Client: The surface this nanobody is modelled to cover is a mostly helical face of an archaeal ribbon-helix-helix protein (CopG domain-containing), where greasy patches sit among charged side chains. These are the sequences, numbered sequentially along each chain.
Target: MVEKLVTISARVKKSQAEEIEKLAYKLGVDKSAVVRELLAIGLKRKKLEEALNLVRERKVTIWKAAEIAGVSYRELLEMLKAYNTPFPLSKEELKVELEEILSS
Starting nanobody: QVQLVESGGALVQPGGSLRLSCAASGFLLFILAMRWYRQAPGKEREWVAGMFINTGSISYEDSVKGRFTISRDDARNTVYLQMNSLKPEDTAVYYCNVYLSGDYWGQGTQVTVSS

Backbone model:
Amino acid sequence: MVEKLVTISARVKKSQAEEIEKLAYKLGVDKSAVVRELLAIGLKRKKLEEALNLVRERKVTIWKAAEIAGVSYRELLEMLKAYNTPFPLSKEELKVELEEILSS
Amino acid sequence: QVQLVESGGALVQPGGSLRLSCAASGFLLFILAMRWYRQAPGKEREWVAGMFINTGSISYEDSVKGRFTISRDDARNTVYLQMNSLKPEDTAVYYCNVYLSGDYWGQGTQVTVSS
């Protein structure tokens, strides 16, 4: 599904604008494409960090944390592994998580 | 920490078609772009096509526009380059590239267009 584009406006630091220009040149694309991609990455990172914190605080299962944060379960597992986050799961919780991975 | 494996290079006649594949593995969570480059004998490596991973924006070098198509299979972390109407000047080693915090390169796959 293709979402409609909308305009938002923000002023940025000169150094940030220069870095965006350099990246656009390196990648052979316009600045707007770079900005959109960087925003998408930043928002994904923020959502994943929120999910990671929910798991670390043992408030929810990994599956539920992904749902709340609006990220894919697979991406959250990858983040947890990369950040060496303890998995405080009971045997039953681990079985539920594994079954969801296998059925997805 | 990122590994890239290209495949699909072959010898074809002018006017023919090939589909190159690039399978990515490792830590892929925050990849910014996947790109195709090529290097002909005695020449510098040149950019051919690229795709932003999160937005899906696609771009092509002028000489391949309309003939080559980049696409992605999200389920397999694989990027493709469909090459149609191949010309002798397309002869090169084609490299897959992933941009993350820097460049990661595959080993390359040879494409030869000759009668």

Consultant: No binding measurement stands behind anything said here; structures and outcomes alike are computed. In the starting pose, the nanobody's CDR1 lies against target K44, L48 and M79, among others. CDR2 gathers around E37 and the nonpolar L27, V29 and A33, and CDR3 reaches L23 and K26. This starting design is the first reference.

Client: Take I to L at position 31 in CDR1, together with T to S at position 55 in CDR2.

Consultant: This design comes out behind in the prediction, so the reference stays. There, binder I31 only grazes target E37 and I41, while T55 sits against R36 and E37 and hydrogen-bonds to E37 through both backbone and side chain. The model offers no trustworthy placement for either new side chain, so the contacts can't explain the drop or say which edit matters.

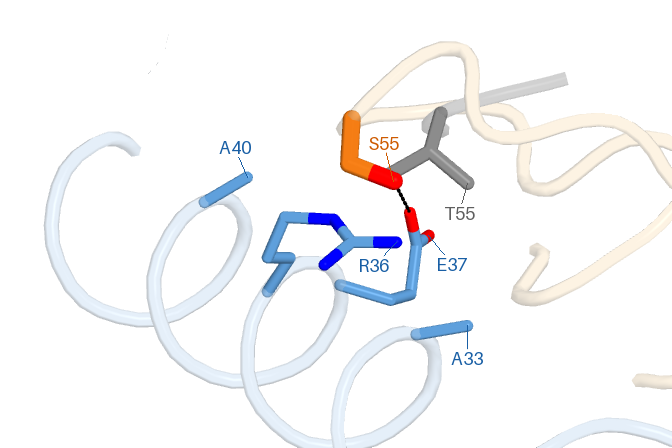
Close-up of the T to S edit at position 55, old side chain gray and new one orange, with target A33, R36, E37 and A40 in blue. These views use one predicted model apiece and draw its polar contacts as dashes; only those that persist from model to model count as bonds in the text.

Client: What about L to V at position 29 in CDR1 with F to L at position 52 in CDR2?

Consultant: Predicted affinity rises by a large margin, and this design becomes the reference. V29 keeps the backbone hydrogen bond to target K44 but trades contact with L48 and M79 for E78, still touching E75. L52 gives up only V34 from the old ring's contacts, keeping L27, V29, A33 and E37. Nearby, the I53 backbone now bonds to E37, and the S59 side chain to the backbone of G28. Perhaps the smaller side chains keep enough greasy contact while letting neighbours settle, but the two edits aren't separated.

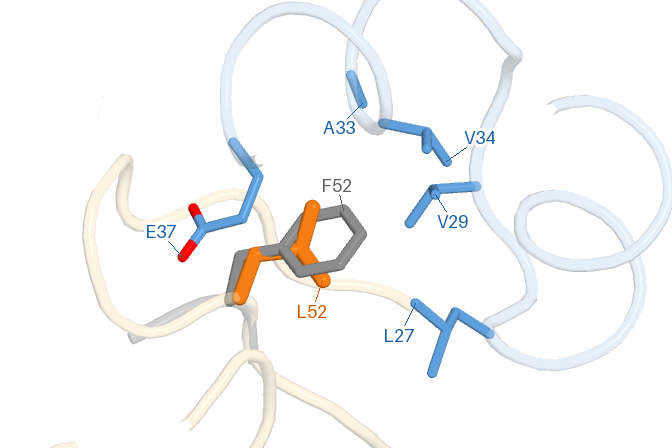
Close-up of the F to L edit at position 52, with target L27, V29, A33, V34 and E37.

Client: Next is a single edit in CDR2, N to Q at position 54.

Consultant: The predicted effect is close to neutral, and the reference stays. N54 bonds to target E37 through its backbone, and to E37 and K44 through its side chain. Q54 keeps the backbone bond and the one to K44, loses the side-chain bond to E37, and touches I41. Glutamine carries the same amide on a slightly longer chain, which probably makes it a fair exchange.

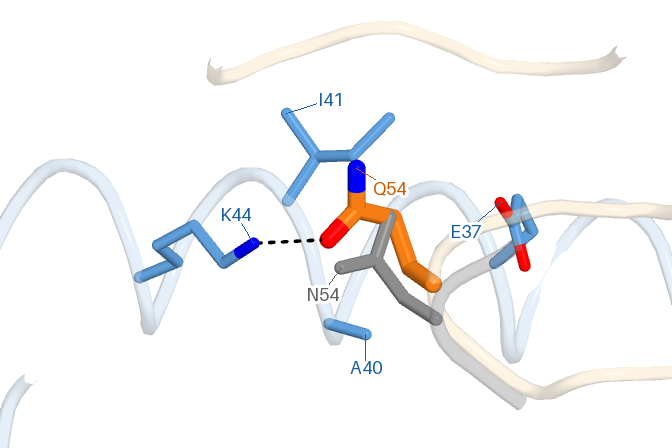
Close-up of the N to Q edit at position 54, with target E37, A40, I41 and K44.

Client: And if that same N to Q at position 54 is joined by L to A at position 32 in CDR1?

Consultant: Again the model sees no real difference from the reference, which stays. L32 rests on target I41; A32 barely grazes I41 and E37. Q54 makes the same contacts as it does alone. The likely reading is that a small nonpolar side chain is tolerated at position 32, at least in this pairing.

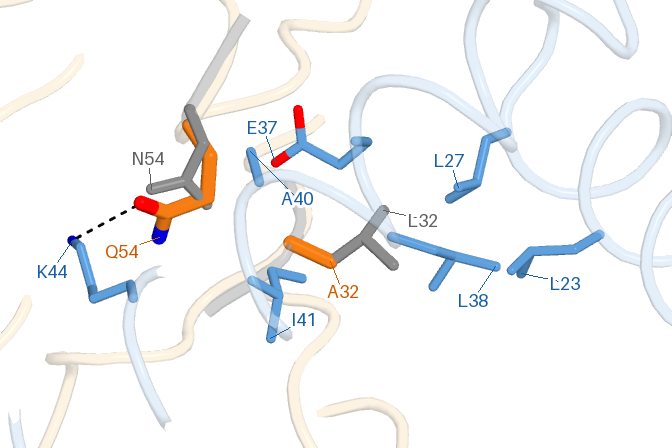
Close-up of the N to Q edit at position 54 and the L to A edit at position 32, with target L23, L27, E37, L38, A40, I41 and K44.

Client: Now L to I at position 32, with L to F at position 52, which restores the starting ring there.

Consultant: This one is less likely to bind, by the model, and isn't carried forward. I32 still rests on target I41, and F52 regains V34 without losing its other partners. However, the I53 backbone bond to E37 and the S59 bond to the G28 backbone both disappear. Those losses may outweigh the ring's added contact, though the design can't assign blame to either edit.

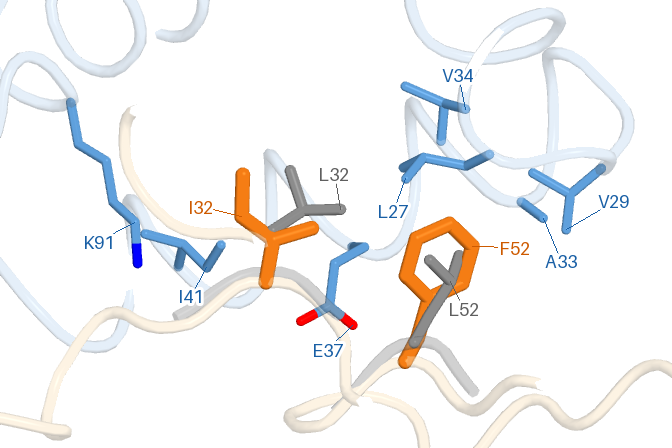
Close-up of the L to F edit at position 52 and the L to I edit at position 32, with target residues including L27, V29, A33, V34, E37 and I41.

Client: Suppose L to F at position 52 is paired with T to S at position 55 instead.

Consultant: Predicted affinity falls sharply, and the reference holds. Its L52 covers target L27, V29, A33 and E37, and its T55 touches R36 and E37 and bonds twice to E37. Neither replacement gets a pose worth trusting, so the contacts leave the size of the fall unexplained.

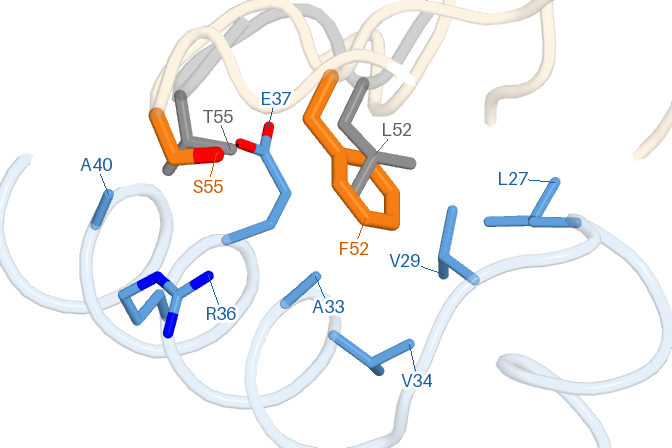
Close-up of the L to F edit at position 52 and the T to S edit at position 55, with target L27, V29, A33, V34, R36, E37 and A40.

Client: Position 55 can also be tested alone, with T to F.

Consultant: That edit is expected to hurt, and it's dropped. F55 still lies on target R36 and keeps its backbone bond to E37, and it adds A40. What goes is the side-chain bond to E37, since phenylalanine has no polar group to make it. Contacts from F27 to A82 and from V29 to E78 also vanish. The lost hydrogen bond is a plausible cause.

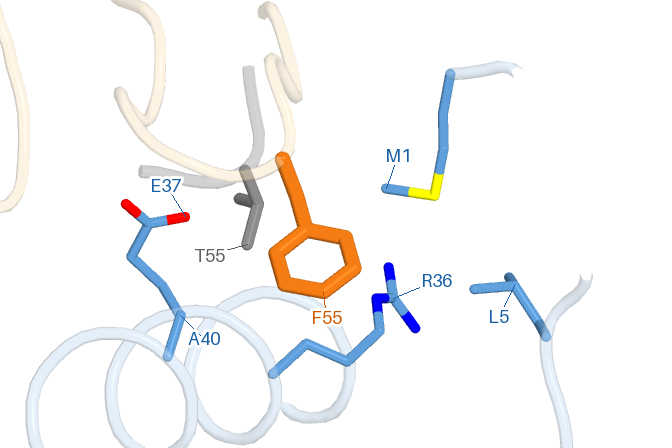
Close-up of the T to F edit at position 55, with target residues including R36, E37 and A40.

Client: Moving to CDR3, consider D to Y at position 103.

Consultant: It comes out behind in the prediction, so the reference is unchanged. D103 forms a salt bridge with target K26, and Y103 barely reaches that lysine. Binder R35, a like charge near K26, no longer sits close to it, but that relief doesn't rescue the design. Losing the negative charge opposite a positive one is the probable reason.

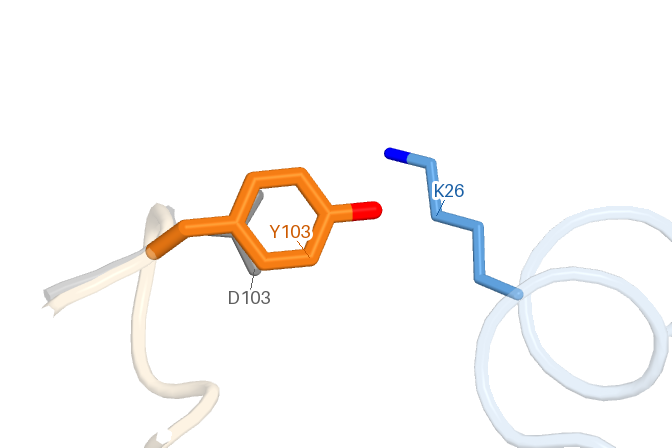
Close-up of the D to Y edit at position 103, with target K26.

Client: Back in CDR1, try F to I at position 30, along with I to K at position 53 in CDR2.

Consultant: The predicted effect is negative, and neither edit is kept. F30 lies across target K44, R45, L48 and M79, whereas I30 touches A82 and Y83 instead. K53 preserves the backbone bond to E37. Around them, V29 loses its backbone bond to K44 and F27 loses M79, while V29 picks up M79 and L32 picks up L23. Isoleucine may be too small to replace the ring's broad contact, but the lysine could also contribute.

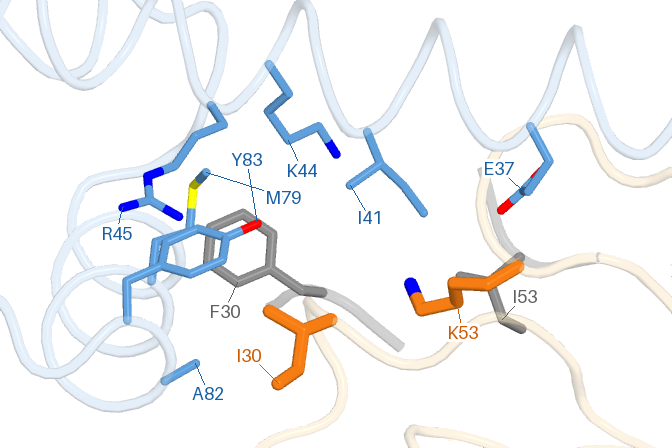
Close-up of the F to I edit at position 30 and the I to K edit at position 53, with target residues including E37, K44, R45, M79, A82 and Y83.

Client: Position 31 comes up again, this time alone: I to T.

Consultant: This edit is expected to help, and the design becomes the reference. The contacts don't show why: T31, like I31, only grazes target E37 and I41. One inference is that a side chain so little buried against the target has no need to be greasy, so a more polar one suits it.

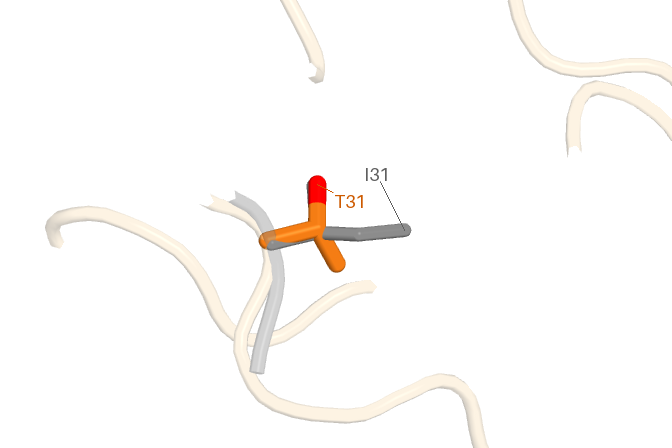
Close-up of the I to T edit at position 31, where no target residue is close enough to be drawn.

Client: How about two asparagines, L to N at position 32 and S to N at position 57 in CDR2?

Consultant: This design falls far behind in the prediction, leaving the reference in place. L32 there touches target L27, E37 and I41, and S57 barely meets A33 and R36. The model can't place either asparagine with confidence. A polar amide may suit L27 and I41 poorly, but the S57 edit can't be cleared.

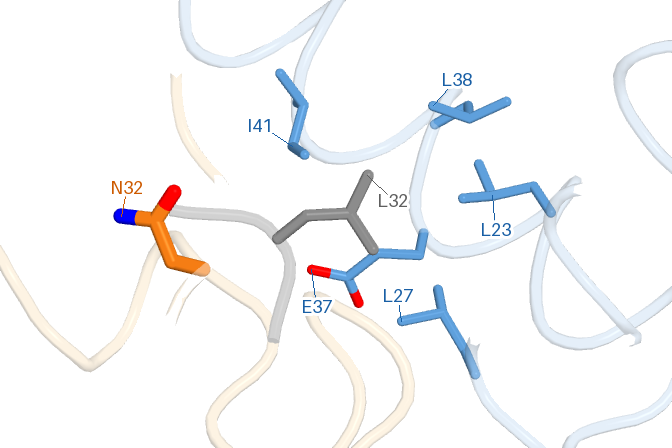
Close-up of the L to N edit at position 32, laid onto the earlier design's pose, with target L23, L27, E37, L38 and I41.

Client: Then F to D at position 30, with S to Y at position 59 in CDR2.

Consultant: By the model it's less likely to bind, and the reference stays. F30 spans target I41, K44, R45, L48 and M79; D30 keeps only I41, adding contact and a hydrogen bond with Y83. Y59 rests on V29 of the target, which S59 barely meets. Binder V29 shifts towards M79, A82 and Y83, losing E75 and its backbone bond to K44, and F27 loses M79. A charged aspartate probably can't replace greasy contact with L48 and M79, though the tyrosine may share the blame.

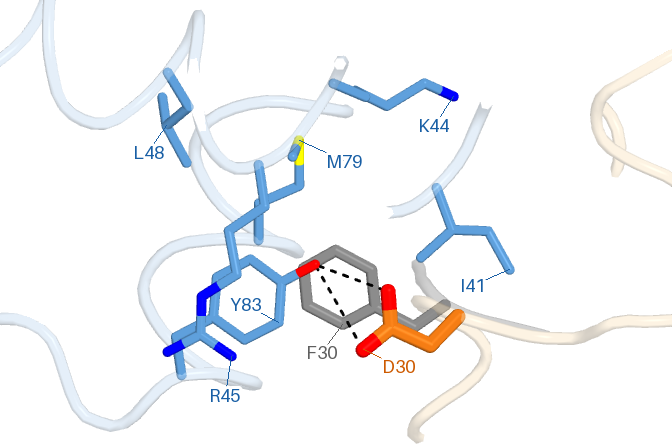
Close-up of the F to D edit at position 30, with target I41, K44, R45, L48, M79 and Y83.

Client: What follows from N to F at position 54 plus T to S at position 55?

Consultant: A large predicted loss, so neither edit is carried forward. F54 keeps its backbone bond to target E37 and touches A40, but the side-chain bonds to E37 and K44 are gone. S55 retains both bonds to E37 yet no longer packs against R36 or E37. Elsewhere, V29 loses its backbone bond to K44, R35 its contact with L27, and L52 its contact with E37. Swapping an amide for a nonpolar ring beside charged residues is a likely part of the problem.

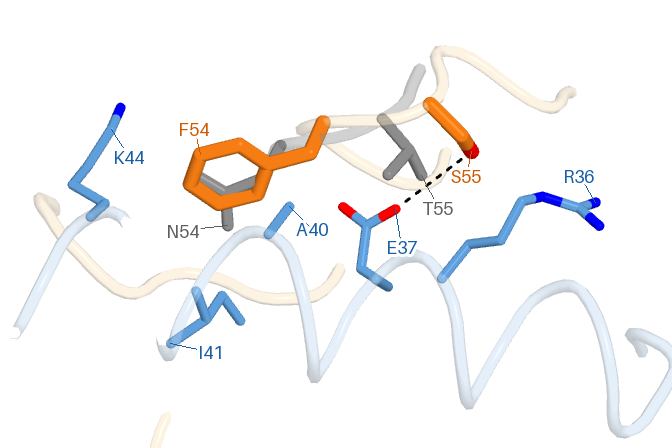
Close-up of the N to F edit at position 54 and the T to S edit at position 55, with target R36, E37, A40, I41 and K44.

Client: Two familiar edits now come together: L to I at position 32 and N to Q at position 54.

Consultant: Together they come out ahead in the prediction, and this design is the new reference. I32 touches only target I41, giving up L27 and E37. Q54 keeps its backbone bond to E37 and its side-chain bond to K44, and gains I41, but loses the side-chain bond to E37. T55 no longer packs on E37. With contacts thinning overall, they don't explain the gain. Q54 alone was neutral against an earlier reference, which hints at a role for I32 without proving it.

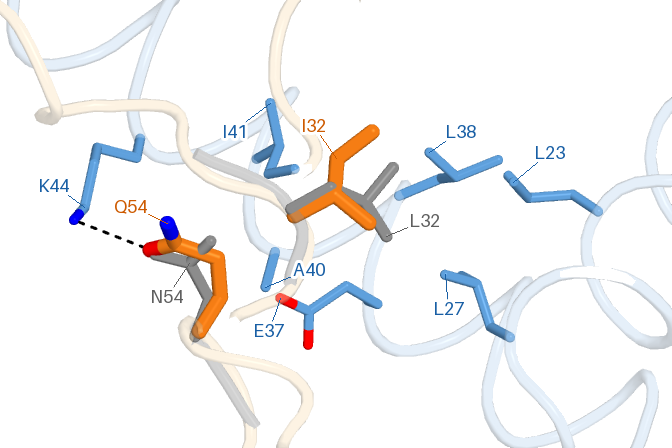
Close-up of the N to Q edit at position 54 and the L to I edit at position 32, with target L23, L27, E37, L38, A40, I41 and K44.

Client: Consider exchanging aromatics in CDR1: F to W at position 27 and F to Y at position 30.

Consultant: Predicted affinity drops steeply, and the reference stands. W27 keeps target M79 and A82 but loses E78. Y30 keeps I41, K44, R45 and L48 but loses M79. T55 even regains packing on E37. These changes look too modest to account for so large a fall; the bulkier ring or the added hydroxyl may fit badly.

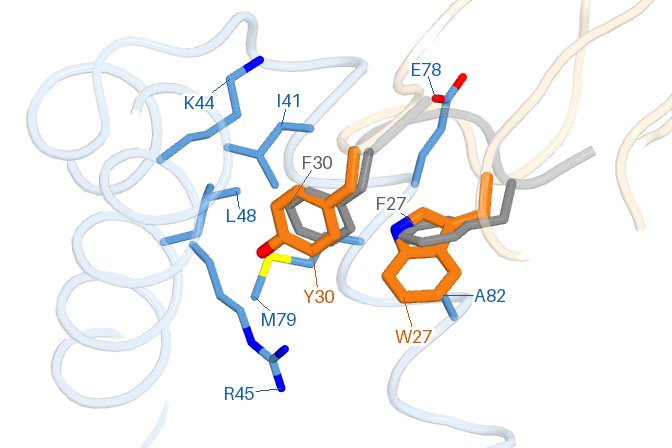
Close-up of the F to Y edit at position 30 and the F to W edit at position 27, with target I41, K44, R45, L48, E78, M79 and A82.

Client: And in CDR2, L to I at position 52 with T to V at position 55?

Consultant: The model puts this design far behind, so nothing changes in the reference. I52 holds target V29 and E37 and exchanges A33 for L27. V55 touches R36 and E37 and keeps its backbone bond to E37, but valine can't make the side-chain bond. The I53 backbone bond to E37 is lost too, while Q54 gains A40. Lost hydrogen bonding is a reasonable suspect, with the two edits unseparated.

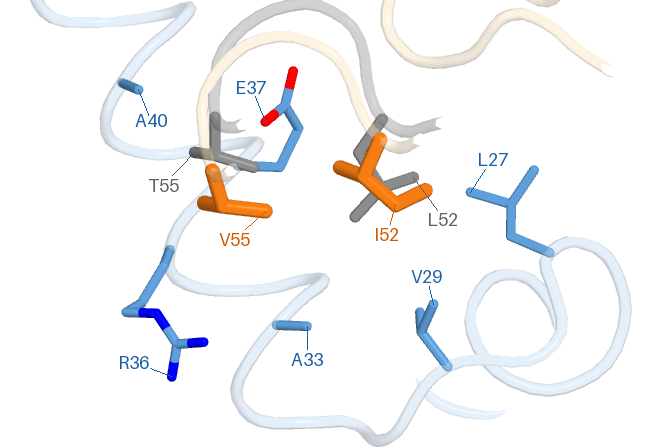
Close-up of the L to I edit at position 52 and the T to V edit at position 55, with target L27, V29, A33, R36, E37 and A40.

Client: There is also F to L at position 30 with T to N at position 55.

Consultant: It's expected to hurt badly, and the reference is kept. L30 holds target I41, K44 and R45 but loses L48 and M79. N55 keeps its contact with R36 and both bonds to E37, and its side chain adds a bond to the R36 backbone. Q54 gains A40, while V29 loses its backbone bond to K44. The smaller, non-aromatic leucine may simply cover too little, but the asparagine isn't exonerated.

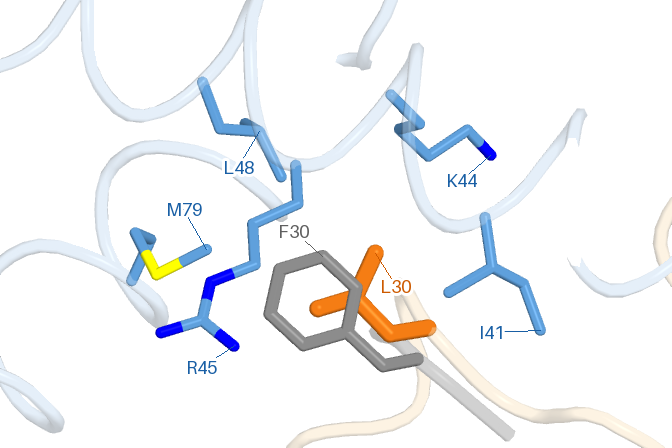
Close-up of the F to L edit at position 30, with target I41, K44, R45, L48 and M79.

Client: Which design is best overall, then?

Consultant: The one carrying V29, T31, I32, L52 and Q54, which is predicted to be far better than the start. The model is only moderately confident in its interface.
Best design: QVQLVESGGALVQPGGSLRLSCAASGFLVFTIAMRWYRQAPGKEREWVAGMLIQTGSISYEDSVKGRFTISRDDARNTVYLQMNSLKPEDTAVYYCNVYLSGDYWGQGTQVTVSS

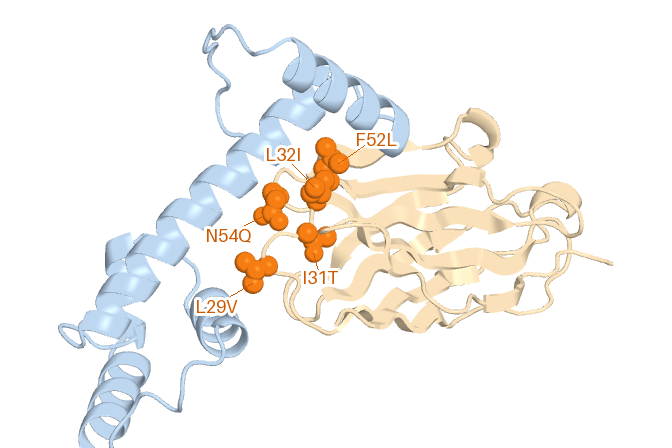
The whole complex, target pale blue and nanobody pale orange, with the side chains that differ from the start as orange spheres.

Client: So what does this target want from a binder?

Consultant: The predictions favor an aromatic, nonpolar CDR1 against the helical face. F30 spans target I41, K44, R45, L48 and M79, and every design replacing it, with I, D, Y or L, falls behind, though always with a second edit. F27, on E78, M79 and A82, is best left alone on similarly shared evidence. Position 32 favors a modest nonpolar side chain near I41; asparagine appears only in a design that does badly. Position 31 barely touches the target, and threonine helps there on its own.

In CDR2, leucine at position 52 suits the patch of L27, V29 and A33 better than phenylalanine or isoleucine in the designs tried, all of them paired. Position 54 wants an amide that can reach K44, with N and Q nearly interchangeable. T55 deserves protection: its side chain bonds to E37, phenylalanine alone hurts, and S, V and N appear only in designs that lose. In CDR3, D103 should keep its negative charge facing K26.

What to avoid, then, is giving up polar groups beside E37 and K44, losing the charge opposite K26, or shrinking the ring at position 30. Contact counting alone is a poor guide, since two of the predicted gains come without added contacts.